Student: The target is a bacterial metal-sulfur cluster assembly factor, with this sequence: MTIEEKVFEALTNVIDPELGLPITDMGLVYDVKVNDKQAFIKVTLTTMGCPLAGAITEQAREAAEALDEIESASVELVWDPPWSVEMMSDEARMRLGML

The starting design is a 94-residue minibinder: PSRMEFLRAFRRANRRFLDAGLAGDRRGARRALRRTLRAARDYDPQVGRNARRQHEVLTRQVRAASPRYARLFLRLFRRINEARMQLLRELENQ

Folding the sequences together gives this model.
């Protein structure tokens, strides 16, 4: 696994508290790059103005920094393209559609 | 309006939009969408633009999909909208 793939896998531990799904399955992680043990992560949210933005970005930073290969991580909130339900994994869509 | 007032108005109008869409009420859906986007724009023009683009994407997906898959998309969006409304209630009670 590449370092970027390890970071992405670590982000599966960051749970959207309202839906109980990993932010990765929600399609909220737009980009992961690593340079010299520094991770640069772009995430979005389902609605601009969400009061949980700080908590989610902090958790994403912490999850990436928990890896031995990562000294520091920065998480940027981005809004383009706008998030859509199509970005969710098939499993996530099935779980929410069945509930 | 405050962020919480905006979110409450936006989510309530968006719930009506999604309910109308699921019911096949095209006129009702258009009215509710205008209210949804107005709430976002009145709060912050950038939030309004993001909301408009998001709803344009959803509408395109619904129109391109089979009726069964279109209903799935609308139900998923509705489920997310309702989860966000529950969070707003919890934050208001703090």
């Amino acid at each position: 696994m590449t370092i970027e793939e390890k970071v992405f896998e670590a982000l599966t531990n960051v749970i959207d508290p309202e839906l109980g799904l990993p932010i990765t399955d929600m399609g909220l992680v737009y980009d992961v790059k690593v340079n010299d043990k520094q991770a640069f992560i772009k995430v979005t949210l389902t609605t601009m103005g969400c009061p949980l933005a700080g908590a989610i970005t902090e958790q994403a930073r912490e999850a990436a920094e928990a890896l031995d290969e990562i000294e520091s991580a920065s998480v940027e909130l981005v809004w383009d393209p706008p998030w859509s339900v199509e970005m969710m994994s098939d499993e996530a869509r099935m779980r929410l559609g069945m509930l | 309006p405050s962020r919480m007032e905006f979110l409450r108005a936006f989510r309530r109008a968006n719930r009506r939009f999604l309910d109308a869409g699921l019911a096949g009420d095209r006129r009702g859906a258009r009215r509710a969408l205008r209210r949804t986007l107005r709430a976002a724009r009145d709060y912050d023009p950038q939030v309004g633009r993001n909301a408009r683009r998001q709803h344009e994407v959803l509408t395109r997906q619904v129109r391109a999909a089979s009726p069964r898959y279109a209903r799935l998309f609308l139900r998923l969006f509705r489920r997310i909208n309702e989860a966000r409304m529950q969070l707003l209630r919890e934050l208001e009670n703090q």

Where does it sit?

Tutor: Against the target's loops around E18, M48 and P82, and helical residues such as V85 and L96. All structures and binding outcomes here are computed, not measured. Each step alters the working design, the best so far.

Student: The binder's R11, in helix 1, hydrogen-bonds to target T47. With the replacement R11N, which way would binding move?

Tutor: Sharply upward, the prediction says, so R11N enters the working design. N11 bonds to the backbone of target G49, and binder L7 settles against G49 and P51. A shorter, uncharged side chain probably suits this loop better.

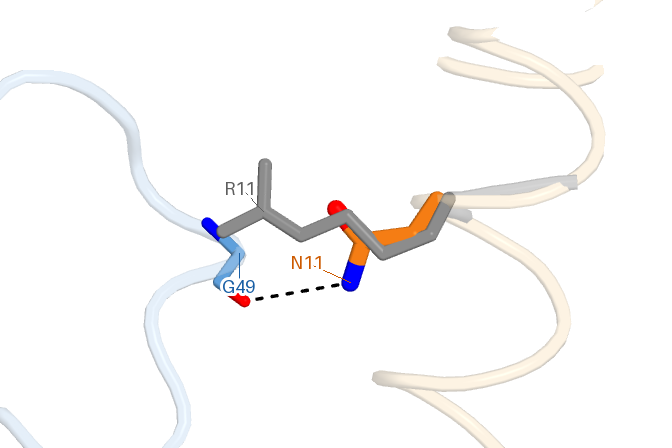
R11N near target G49, with the old binder laid onto the new pose, the old side chain gray, the new orange and the target blue. Only one of the repeated predictions is pictured each time, with dashes for its possible hydrogen bonds; a bond that most other predictions lack is treated as absent in the text.

Student: That L7 rests on target G49 and P51. What does L7W do to binding?

Tutor: It is predicted to impair it, so leucine stays. Tryptophan also reaches target T47 and C50, but binder R3, F10 and N11 lose contacts with the loop. Its bulk may displace them.

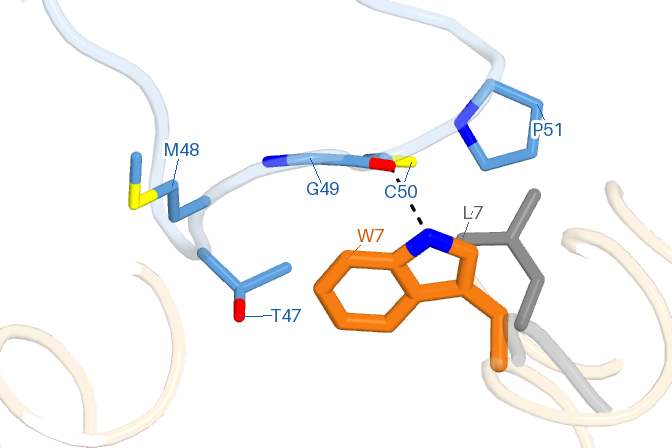
L7W beside target residues T47 to P51.

Student: In helix 4, binder L87 touches target P17 and L52. Should we expect L87A to help?

Tutor: Yes, improvement is expected, and it carries forward. Alanine retains only L52, and binder L91 leaves target P51. These losses don't explain the gain.

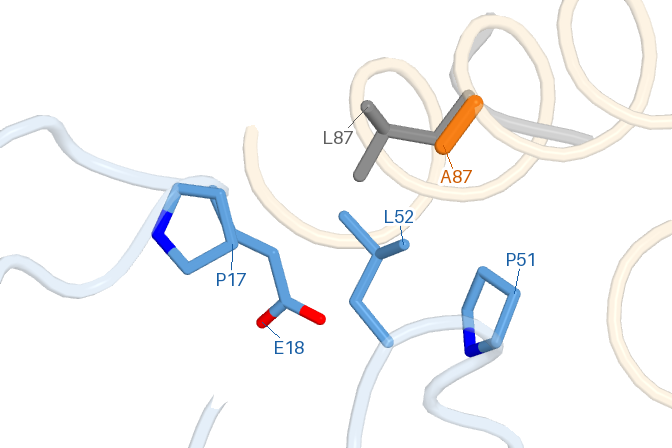
L87A with target P17, E18, P51 and L52.

Student: Binder L76, on the same helix, lies against target L19 and M98. Where would L76Y take binding?

Tutor: Far downward, by prediction, so L76 remains. Tyrosine meets target V85 and bonds to M98's backbone, but leaves L19. A large, polar-tipped ring may fit this hydrophobic patch poorly.

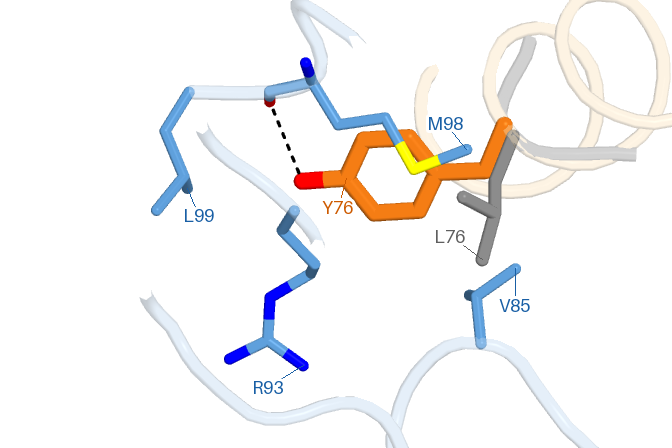
L76Y with target V85, R93, M98 and L99, the old binder overlaid on the new pose.

Student: Binder A83 sits against target E18. Explain what A83D does.

Tutor: It greatly weakens modelled binding and is dropped. Aspartate only grazes E18, and their negative charges probably repel.

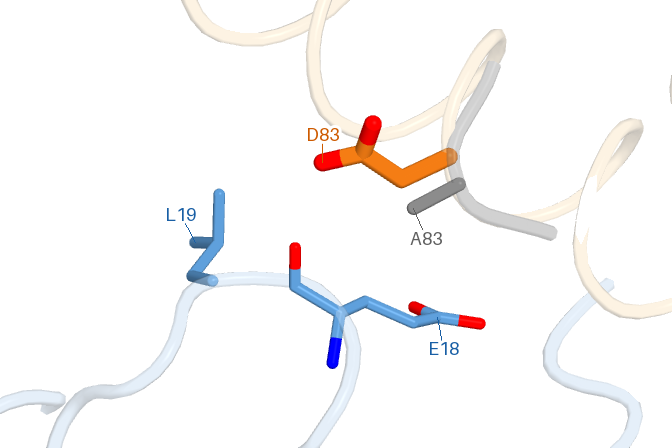
A83D beside target E18 and L19.

Student: Back in helix 1, binder F6 contacts target G49. Would F6R be an improvement?

Tutor: No, expect a steep decline, so F6 stays. Arginine finds no lasting partner, and binder R3, L7 and F10 lose contacts with the loop. The phenyl ring may help seat this helix.

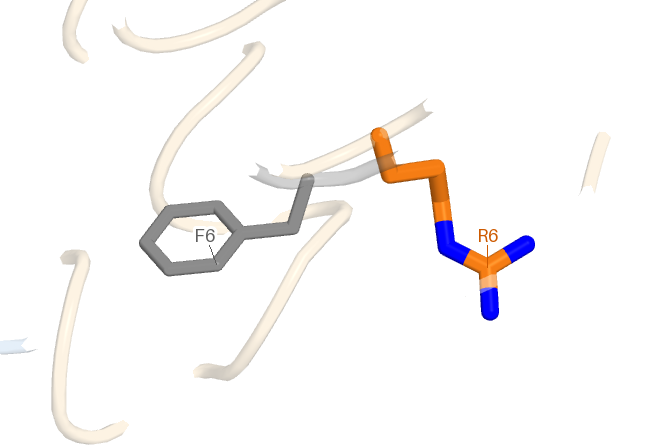
F6R, the old binder overlaid on the new pose, with no target residue near enough to draw.

Student: In helix 3, binder A51 touches target M48. If the working design acquires A51L, how does binding move?

Tutor: Downward in the prediction, so alanine is retained. Leucine still touches M48, but binder Q54 loses its bond to that residue's backbone and turns to target T47 and P82. The extra volume seems to crowd it.

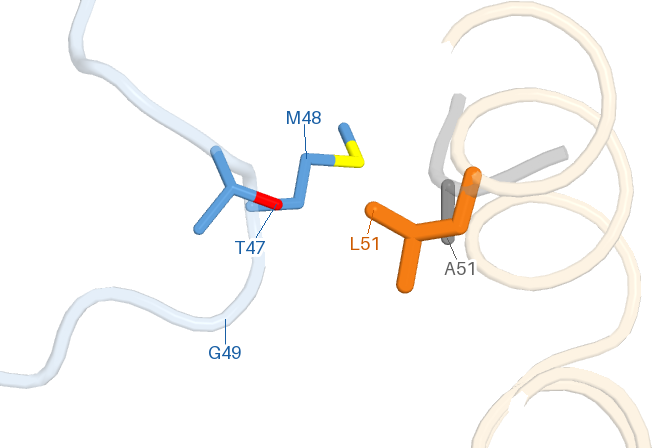
A51L with target T47, M48 and G49.

Student: Binder N11 bonds to the backbone of target G49. What is the effect of N11E?

Tutor: Predicted binding suffers badly, and N11 stays. Glutamate loses that bond and merely brushes target T47, while binder F10 leaves G49. Like arginine, it may be too long and charged for this spot.

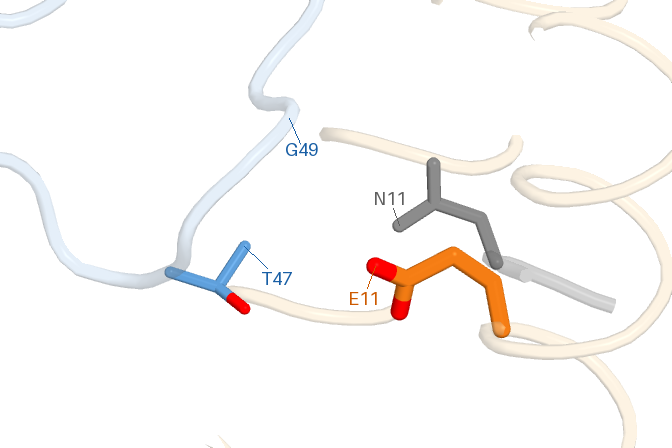
N11E near target T47 and G49.

Student: Binder R3 bonds to the backbone of target P51. Binder R84 forms a salt bridge with target E18 and contacts the stretch from T46 to P51. Should R3V and R84N together improve things?

Tutor: Yes, a gain is expected, and both are kept. V3 has no stable target contact, while N84 hydrogen-bonds to E18 and touches P51. Binder N11 now nestles against target G49, and binder R79 against target L19. Shedding long side chains may ease the fit, but neither replacement can be credited alone.

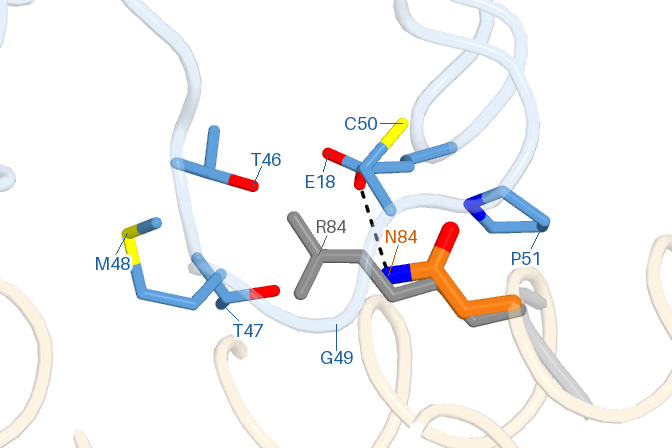
R84N with target E18 and residues T46 to P51.

Student: With binder N11 both touching and bonding to target G49, which way would N11S send binding?

Tutor: Probably nowhere; the prediction stays flat, and we keep N11. Serine makes no persistent contact, which suggests that being small and neutral matters more here than the hydrogen bond.

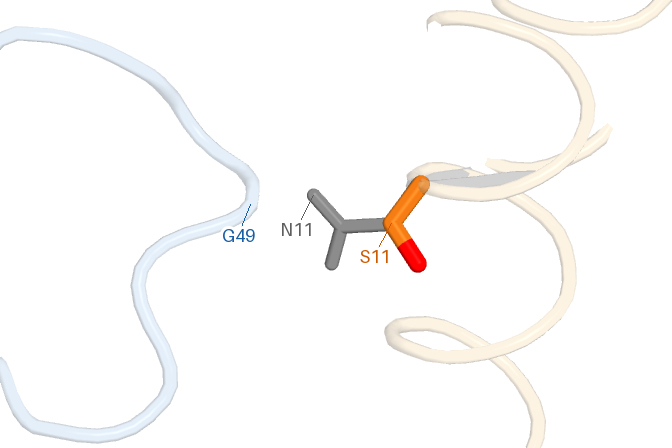
N11S near target G49.

Student: Binder N11 still holds target G49, and binder F77 lies on target W83 and V85. What do N11Y and F77L do together?

Tutor: They severely impair computed binding, so neither is adopted. Tyrosine only skims the G49 loop, leucine hardly reaches W83, and binder L7 and F10 lose contacts. Crowding at 11, lost packing at 77, or both could be responsible.

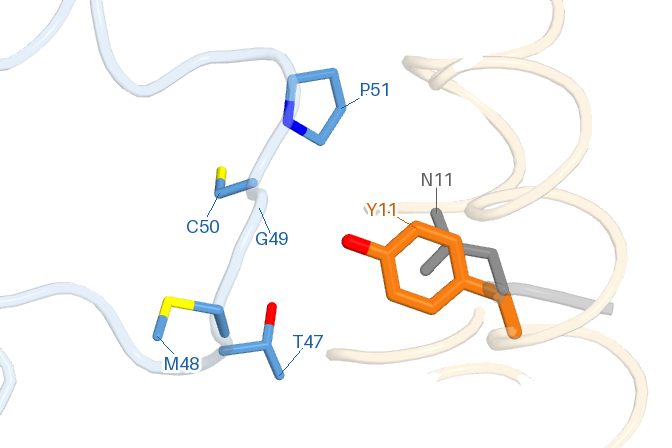
N11Y beside target residues T47 to P51.

Student: Binder F73, in helix 4, contacts target V85 and M98. If we introduce F73I, should the binder improve?

Tutor: Yes, improvement is predicted, and it joins the working design. Isoleucine keeps only V85, while binder L76 gains target M88 and binder L88 gains target P51. A smaller hydrophobic group may let the helix settle more snugly.

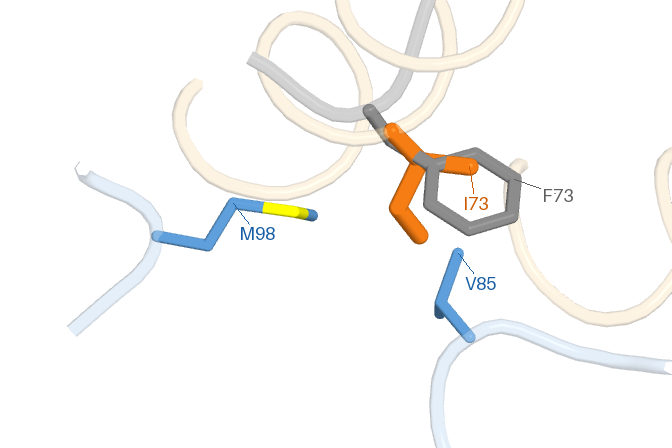
F73I with target V85 and M98.

Student: Binder Q61, in helix 3, hydrogen-bonds to target S84. Where would binding go with Q61E?

Tutor: It is expected to stay about level, so Q61 remains. Glutamate preserves the bond and adds packing against S84, perhaps offset by the like charge of target E86 nearby.

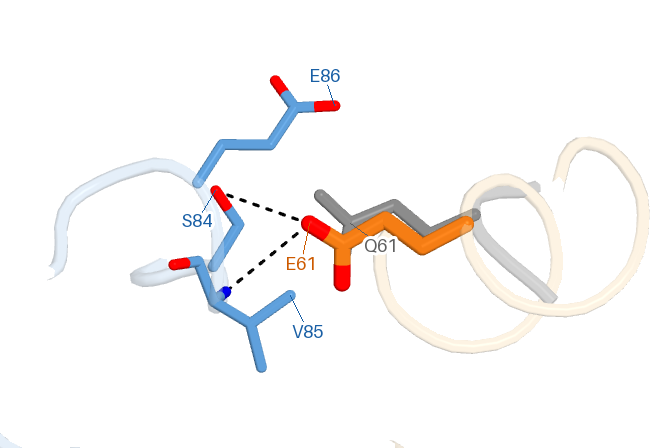
Q61E with target S84, V85 and E86.

Student: Binder L7 still lies on target G49 and P51. How does L7M affect binding?

Tutor: It leaves modelled binding essentially unchanged, and leucine stays. Methionine keeps both contacts and adds target C50. Its flexible chain apparently fits where tryptophan is too bulky.

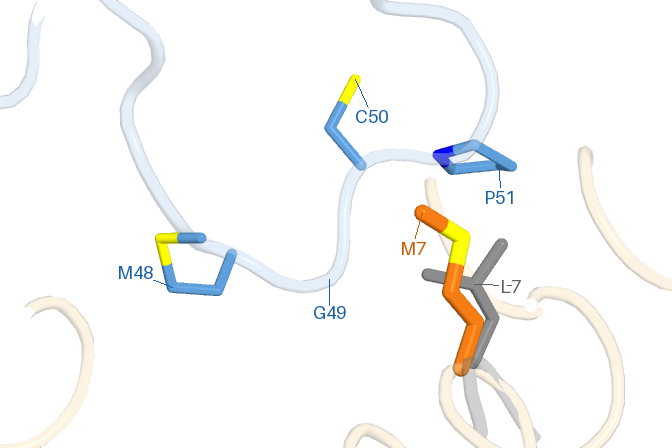
L7M beside target residues M48 to P51.

Student: Binder Q54, in helix 3, touches target T47 and M48 and bonds to M48's backbone. Should we expect a gain from Q54D?

Tutor: No, expect a large decline, so Q54 stays. The variant's placement is too uncertain to read contacts from. Aspartate is shorter and lacks the amide's hydrogen-bond donor, and either could matter.

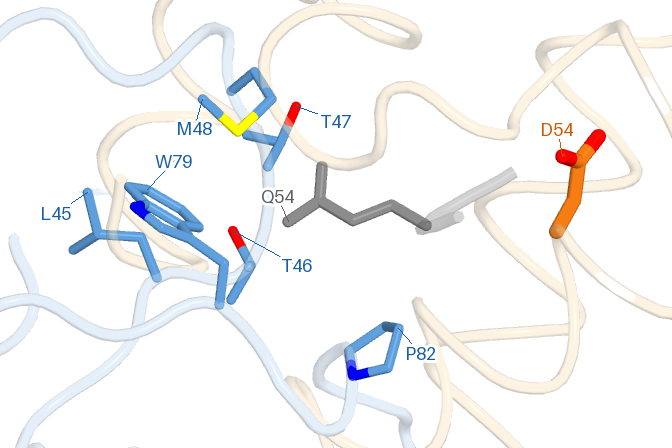
Q54D laid onto the earlier pose, with target L45 to M48, W79 and P82.

Student: Binder L76 now sits among target L19, V85, M88, L96 and M98. Which direction would L76I move binding?

Tutor: Neither, most likely; the computed result is similar, so we keep leucine. Isoleucine retains only L96 and M98, but binder Q54 gains target P82 and binder I80 gains target W83, which may compensate.

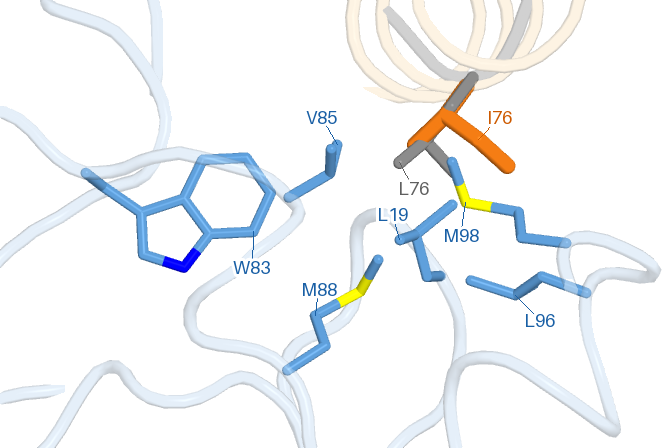
L76I with target L19, W83, V85, M88, L96 and M98.

Student: Returning to binder Q54, against target T47 and M48, what does Q54E do?

Tutor: It is predicted to impair binding heavily and is set aside. Again, no reliable placement emerges. Glutamate matches glutamine's length, so negative charge or loss of the amide likely explains both acidic variants.

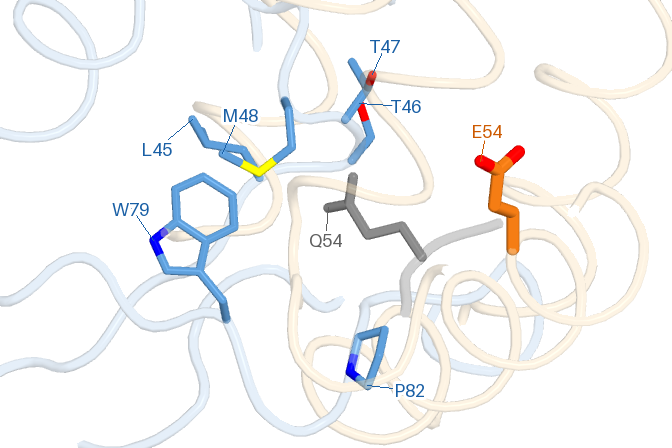
Q54E laid onto the earlier pose, with target L45 to M48, W79 and P82.

Student: Which design comes out best overall?

Tutor: The one carrying R3V, R11N, F73I, R84N and L87A. It is predicted to bind far better than the start, with a confidently modelled interface: PSVMEFLRAFNRANRRFLDAGLAGDRRGARRALRRTLRAARDYDPQVGRNARRQHEVLTRQVRAASPRYARLILRLFRRINEANMQALRELENQ

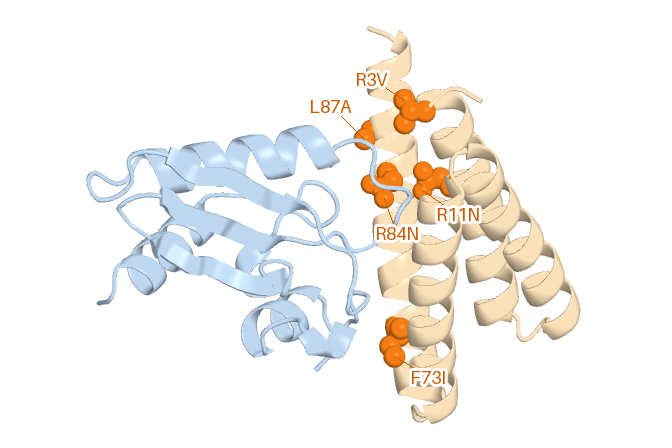
The final complex, target pale blue and binder pale orange, with side chains that differ from the start as orange spheres.

Student: So what does this target want from a binder?

Tutor: Along the target's T47 to P51 loop, the predictions favor a close, uncrowded fit. On the binder, that means phenylalanine at 6, leucine or methionine at 7, a small neutral residue at 11, alanine at 51 and glutamine at 54.

On the target's hydrophobic patch around L19, W83, V85 and M98, they favor isoleucine at binder position 73 and leucine or isoleucine at 76, with binder F77 and I80 also packing there. Near target E18 and L52, they favor alanine at binder positions 83 and 87, with N84 supported only alongside V3.

They argue against acidic residues at binder positions 11, 54 and 83, arginine at 6 or 11, and added bulk at 7, 51 or 76. Extra contacts alone are a poor guide, so check what a replacement does to its neighbours too.